The target, Down syndrome cell adhesion molecule-like protein Dscam2 from Dermatophagoides farinae: MRRFAVCCLKISSIKSSPQSINANVQQQKRGPEFLIEPPGIITFINDTGTVITCSARGQPSPKIYWIYATIATENGIGGGSMMNHLIPVDGLQQIRHDSLASQLIYLPFKSNQYRQDVHSIRIRCIATNQFGSIQSHDIQIRACK

The starting design, a 63-residue minibinder: MSEYQRKFMLLNEFYDYLEDNGFPIEDIAAAQQYVVRHGVVEEMLKLGPEERRKVVKEIKKNQ

The two are predicted to dock like this:
Amino acid sequence: MRRFAVCCLKISSIKSSPQSINANVQQQKRGPEFLIEPPGIITFINDTGTVITCSARGQPSPKIYWIYATIATENGIGGGSMMNHLIPVDGLQQIRHDSLASQLIYLPFKSNQYRQDVHSIRIRCIATNQFGSIQSHDIQIRACK
Amino acid sequence: MSEYQRKFMLLNEFYDYLEDNGFPIEDIAAAQQYVVRHGVVEEMLKLGPEERRKVVKEIKKNQ
Repeated sequence: MRRFAVCCLKISSIKSSPQSINANVQQQKRGPEFLIEPPGIITFINDTGTVITCSARGQPSPKIYWIYATIATENGIGGGSMMNHLIPVDGLQQIRHDSLASQLIYLPFKSNQYRQDVHSIRIRCIATNQFGSIQSHDIQIRACK
Repeated sequence: MSEYQRKFMLLNEFYDYLEDNGFPIEDIAAAQQYVVRHGVVEEMLKLGPEERRKVVKEIKKNQ
């Protein structure tokens, strides 16, 4: 207990919970966990665009994808349906996938390219592997022209 | 190739550069947001490695 004074190295004591994350417990935890969960409200203006990142870990690495939140939120069903997957609109949105992340990208757009069904939507990020499935909070996207 | 497609390709190249240089996903995401917000992805890809690290460090400092 007396060793708390050294910065970051020896908060000792005896109750050292943070440092005592049991490695065996973490090795056994295989379902998805978010590393980056997007915020609940994302606003941007047409001059800037935005990049929305969802990242998760798991063993095996989870599949990460985007859904429109209306059906999944309303029914409470953990994403089994392919019908509500976000389909990026060419010229306005793109989705990038990587082993750790999926990104929904809005590039800058001209005011006459604004579409409410693209630029004012509610979505979720889903991460799933064979041991579990998790979903983010609702993400309200609002682009201002 | 459309201007939109070209900018998307450059943003992906920037992501890969940062990943190859060992930046954690949180730093990569912040840096991408920065370059998109400021419209500077091409400029960032023209920088040498040292200058890019300085810019990423500056982005982290301003978070």

The site is a surface of strands and adjoining loops. Binder helix 1 lies against target G91, R96, I105 and L107, while helix 2 runs past target I36, T53, V51 and T50. All structures and outcomes here are predictions from a model of the interface, not measurements. Each step changes the parent sequence, meaning the best binder so far.

What does L11→A do, shortening a helix 1 leucine that rests on target I105? The modelled interaction gets much weaker, and the binder has no reliable placement. Alanine is probably too short to cover the hydrophobic isoleucine, and the change is dropped.

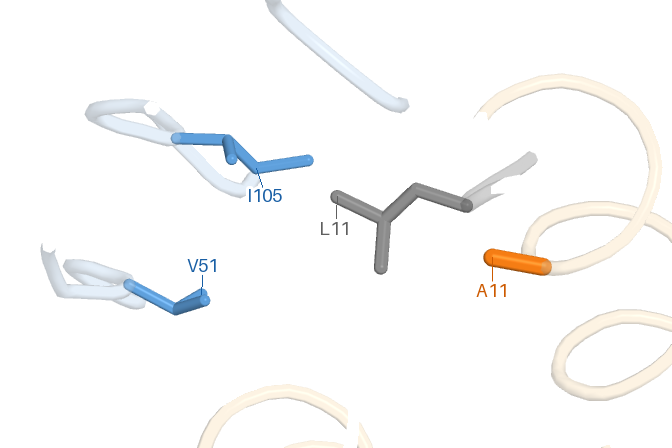
L11→A beside target V51 and I105, with the old side chain gray, the new one orange and target residues blue. The close-ups each come from a single predicted structure, whose polar contacts are dashed; only those that persist from model to model count as bonds in the text.

How does I25→A fare on helix 2, where the isoleucine meets target I36? It is a large predicted loss, with no dependable binding arrangement. Removing nonpolar surface from this contact is the likely cost.

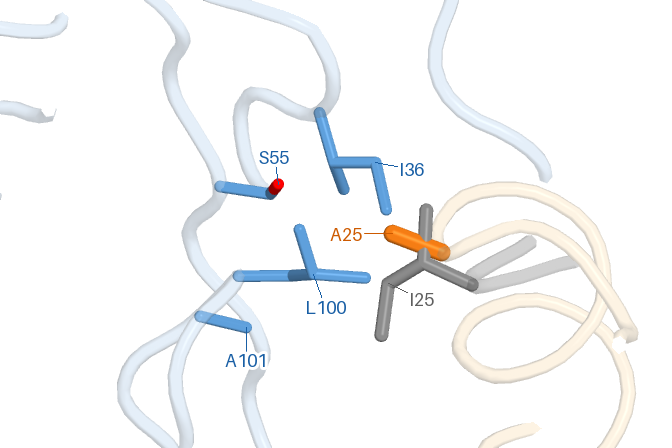
I25→A near target I36, S55 and A101.

What about I25→K, facing the same target I36? The calculation strongly disfavors it and cannot place the binder with confidence. Lysine has length, but its charge presumably suits a hydrophobic neighbor poorly.

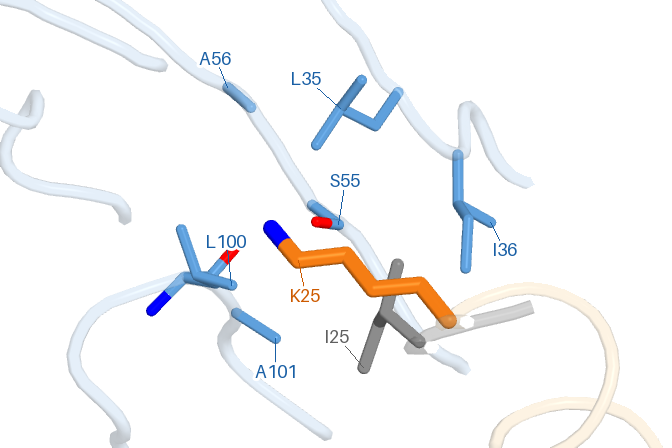
I25→K overlaid on the parent pose, near target L35, I36 and A101.

What follows from V36→R, where the valine nestles against target G49, T50 and V51? A large predicted loss follows, and the geometry becomes uncertain. A long, charged side chain may not fit where the helix comes so close. The parent sequence keeps valine.

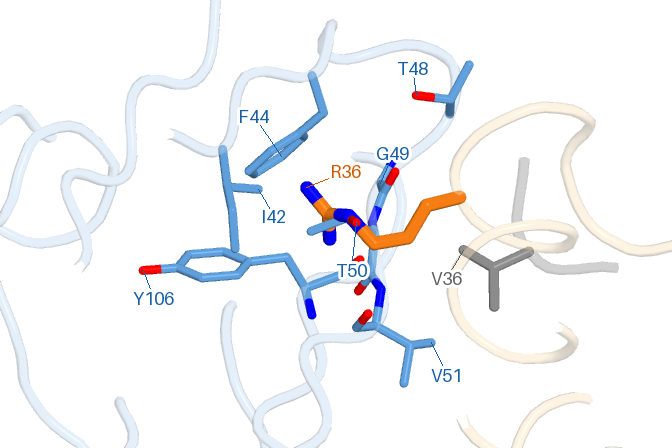
V36→R overlaid on the parent pose, near target G49, T50 and V51.

How does Q32→R compare with a glutamine that hydrogen-bonds to target Q103? It is heavily disfavored, and no convincing complex emerges. Arginine can also donate hydrogen bonds, so its size or charge is the more likely obstacle.

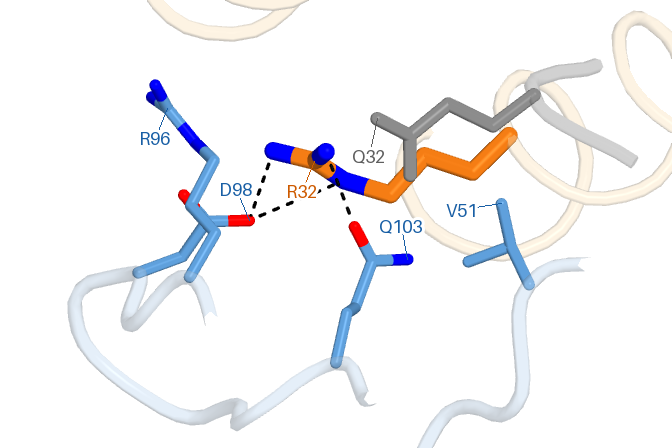
Q32→R near target V51, R96 and Q103.

What happens when I25→W puts an aromatic ring at the contact with target I36? The modelled interaction weakens sharply, leaving the binder's position unresolved. Together with alanine and lysine, this suggests that the spot suits a medium-sized hydrophobic residue.

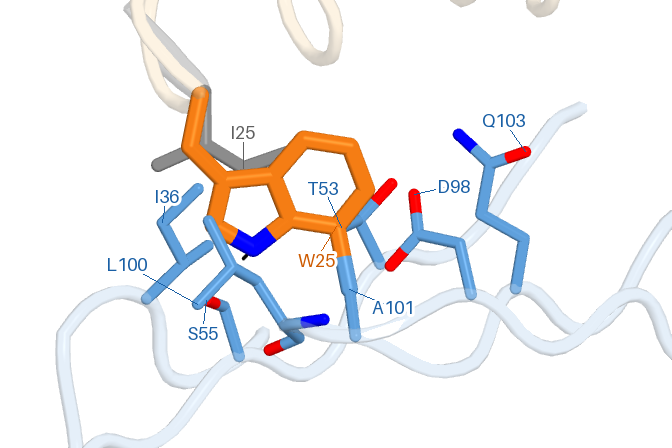
I25→W near target I36, T53 and A101.

What is the effect of E26→R, reversing the charge of another residue that touches target I36? The prediction is essentially unchanged. Arginine hydrogen-bonds to the backbone of target L35, but binder L11 loses target I105, and binder V36 loses target G49 and V51. These effects may cancel, and the change is not kept.

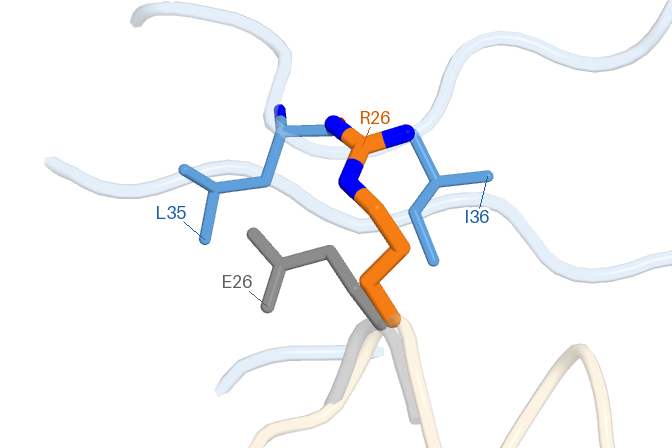
E26→R near target L35 and I36, with the old binder overlaid on the new pose.

How do A29→H, Q33→F and R37→Y work together? The alanine touches target T53, the glutamine hydrogen-bonds to target T50 and the V51 backbone, and the arginine leans on target T48. The set brings a large predicted loss and no trustworthy pose. Three rings may crowd this face, though none can be blamed alone. The starting design remains the parent sequence.

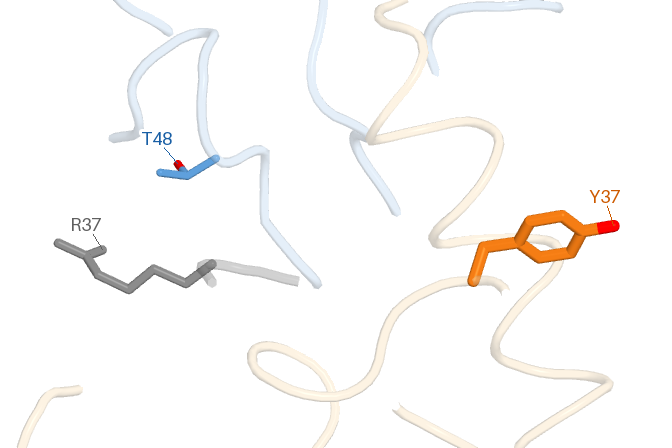
R37→Y overlaid on the parent pose, beside target T48.

What does Q33→E do alone, given the glutamine's hydrogen bonds to target T50 and V51? The modelled interaction gets stronger. Glutamate only grazes those residues, but binder R37 now lies against target T50 and hydrogen-bonds to it and to the T43 backbone. Binder N12 loses some contact with target R96. The gain may therefore come indirectly, through the arginine's new bonds on helix 2. E33 joins the parent sequence.

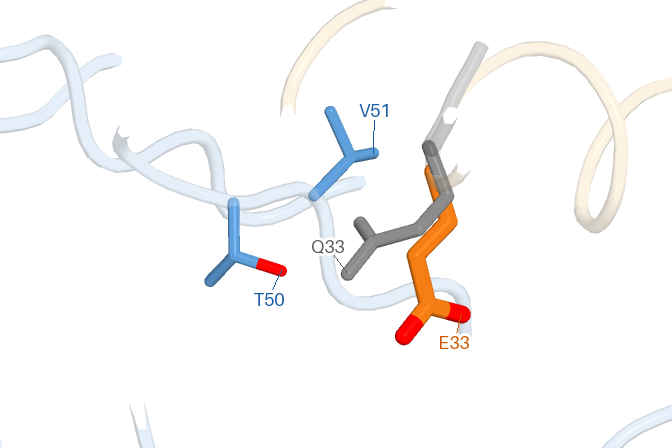
Q33→E beside target T50 and V51.

What comes of Y4→M, L11→S and Y15→K? Binder Y4 touches target G91, Q94 and L107, L11 covers target I105, and Y15 meets target R96, D98 and Q103. The calculation strongly disfavors the combination and finds no reliable fit. Removing two rings and a leucine probably strips too much packing from helix 1.

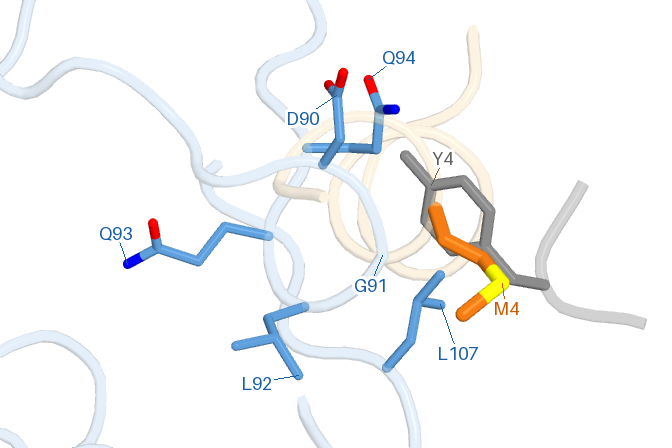
Y4→M overlaid on the parent pose, near target G91, Q94 and L107.

What about N12→D with Q32→M, replacing hydrogen-bond partners of target R96 and Q103, respectively? The result is a large predicted gain. Aspartate hydrogen-bonds to target H97, and methionine settles against target V51 and Q103. The binder shifts, so that its F8 trades target Q94 for G91, L92 and Q93, and its Y15 leaves target D98. A flexible, nonpolar methionine plausibly suits the valine, while aspartate may suit the nearby positive charge. Their contributions cannot be separated, and both are carried forward.

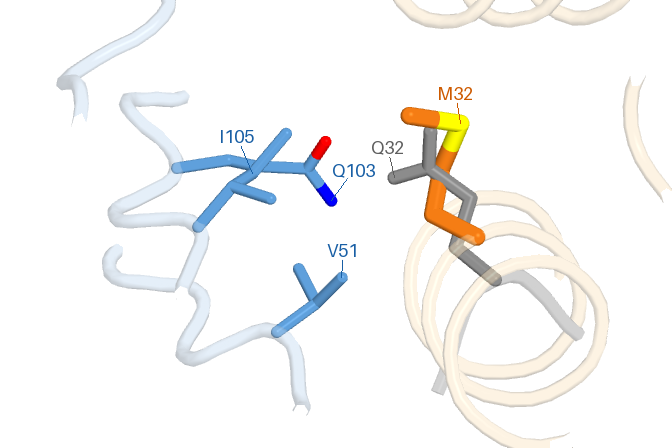
Q32→M near target V51, Q103 and I105.

How does this parent sequence respond to L11→A, D12→T and Y15→F? The leucine contacts target I105, the aspartate bonds to target H97, and the tyrosine touches target H97 and Q103. The modelled interaction becomes far weaker, with no well-defined complex. L11→A was damaging alone and may be enough to explain this.

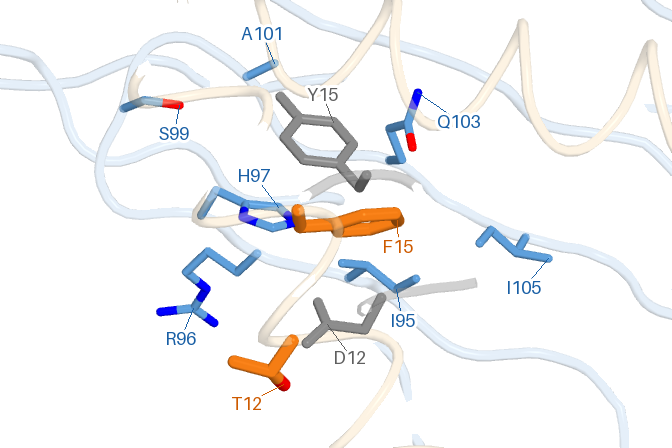
Y15→F and D12→T overlaid on the parent pose, near target R96, H97 and Q103.

What if Y15→A removes the ring beside target H97 and Q103, while A29→K lengthens the residue against target T53? The predicted loss is large, and the binder's placement is doubtful. A gap at one position, crowding at the other, or both could be responsible.

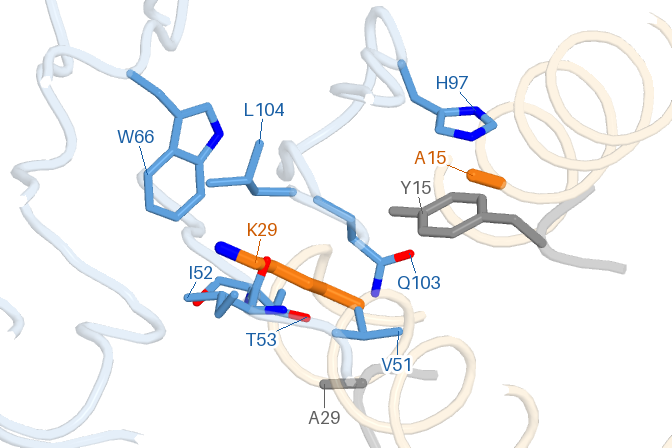
A29→K and Y15→A overlaid on the parent pose, near target T53, H97 and Q103.

Where do L11→Y and R37→H lead, with the leucine on target I105 and the arginine bonded to target T43 and T50? The pair is disfavored by the calculation. Tyrosine contacts target L107 instead, histidine rests on target T48, and binder M32 loses target V51. Histidine probably lacks the reach for arginine's bonds, though the altered packing may matter too. Neither change is kept.

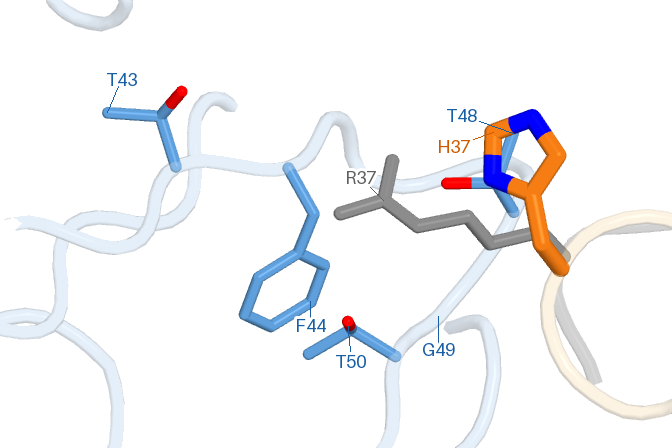
R37→H near target T43, T48 and T50.

How does M32→W do in methionine's place against target V51 and Q103? The modelled interaction gets much weaker, and no credible pose remains. As with arginine earlier, the side chain may be too large for a space that accepts glutamine or methionine.

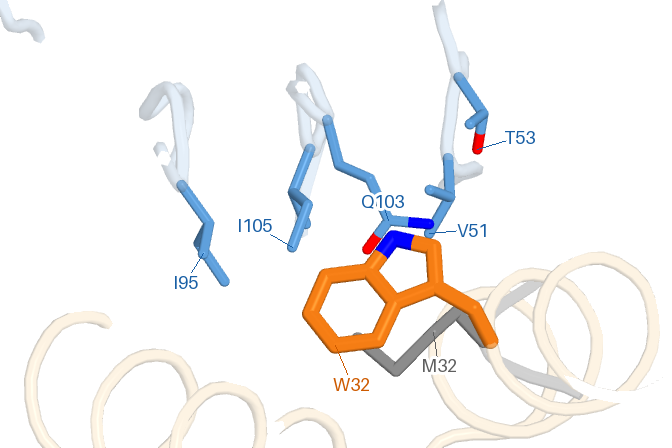
M32→W overlaid on the parent pose, near target V51, T53 and Q103.

What results from F8→Y, F14→L and E26→D? Binder F8 lies against target G91, L92, Q93, I105 and L107, F14 has no consistent target contact, and E26 only brushes target I36. This step is a predicted gain. Tyrosine keeps most of the ring's packing and adds hydrogen bonds to the target backbone at G91, L92, Q93 and I105, while the other two positions gain no contacts. The new hydroxyl is the likeliest cause, although it is not tested alone. All three changes enter the parent sequence.

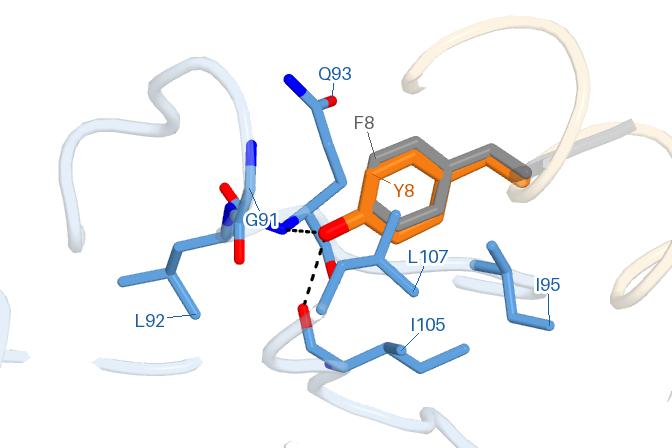
F8→Y among target G91, L92, Q93, I105 and L107.

What do Y8→L, D12→T and A29→T do together? The tyrosine makes those backbone bonds, the aspartate now forms a salt bridge with target R96, and the alanine touches target T53. The calculation strongly disfavors them, giving no clear binding mode. Losing the phenolic ring, losing the charge and adding a branched side chain in a close contact could each contribute.

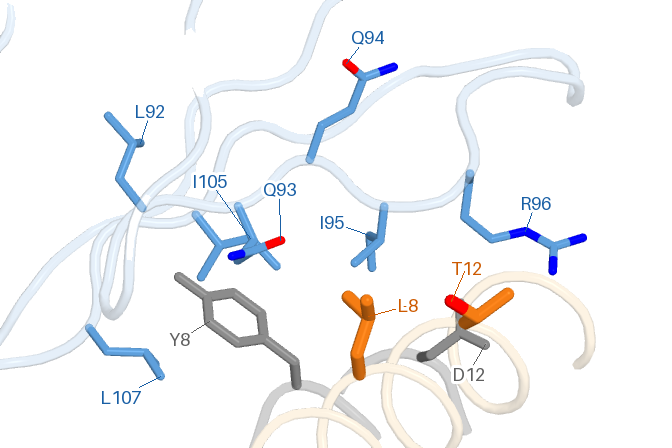
Y8→L and D12→T overlaid on the parent pose, near target Q93, R96 and I105.

How do Y8→F, M32→Q and E33→Q fare, restoring three starting residues? The tyrosine bonds to the target backbone, the methionine touches target V51 and Q103, and the glutamate skims target T50 and V51. The outcome is a large predicted loss. Both glutamines recover their original hydrogen bonds, while phenylalanine contacts target I105, L107 and P108 without tyrosine's backbone bonds. The binder moves, and its Y4 leaves target D90, G91 and L107 for P108. The recovered bonds apparently do not make up for what is lost.

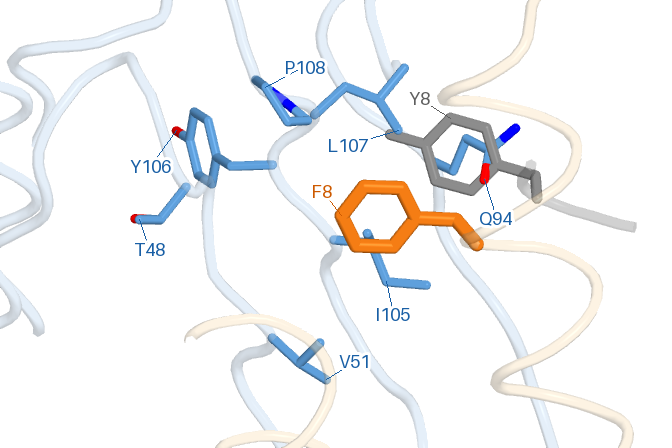
Y8→F near target I105, L107 and P108.

The best design overall carries F8→Y, N12→D, F14→L, E26→D, Q32→M and Q33→E. Its interface is confidently modelled, and its predicted interaction is much stronger than that of the start.

Its sequence: MSEYQRKYMLLDELYDYLEDNGFPIDDIAAAMEYVVRHGVVEEMLKLGPEERRKVVKEIKKNQ

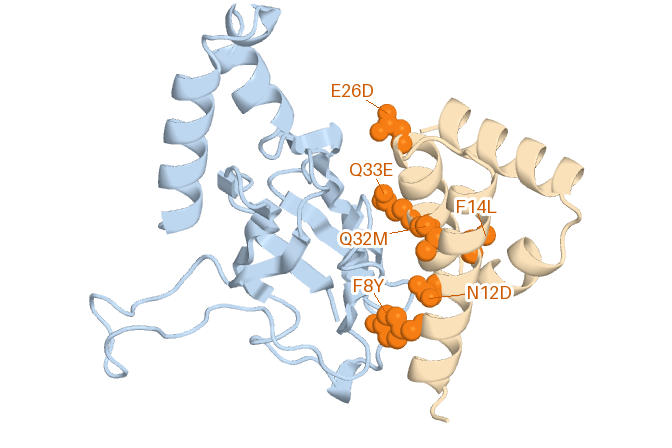
The whole final complex, with the target pale blue, the binder pale orange and side chains that differ from the start as orange spheres.

For this target, the predictions favor hydrophobic packing along two helices, supported by well-placed polar groups. On binder helix 1, that means Y4 against target D90, G91 and L107, Y8 with a hydroxyl that reaches the target backbone, L11 on target I105, and Y15 against target R96 and Q103. The binder's acidic D12, D16 and E19 form salt bridges with target R96.

On helix 2, they favor a medium-sized hydrophobe at 25 for target I36 and A101, and a flexible nonpolar chain at 32 for target V51 and Q103. Compact A29 and V36 sit close to the target, and E33 accompanies a long R37 that bonds to target T43 and T50. Binder position 26 appears tolerant. The predictions argue against shrinking binder L11 or I25, placing positive charge at 25, 32 or 36, and putting tryptophan at 25 or 32. Enlarging A29 or removing the binder's interface tyrosines also looks unfavorable, though that evidence comes only from combined changes.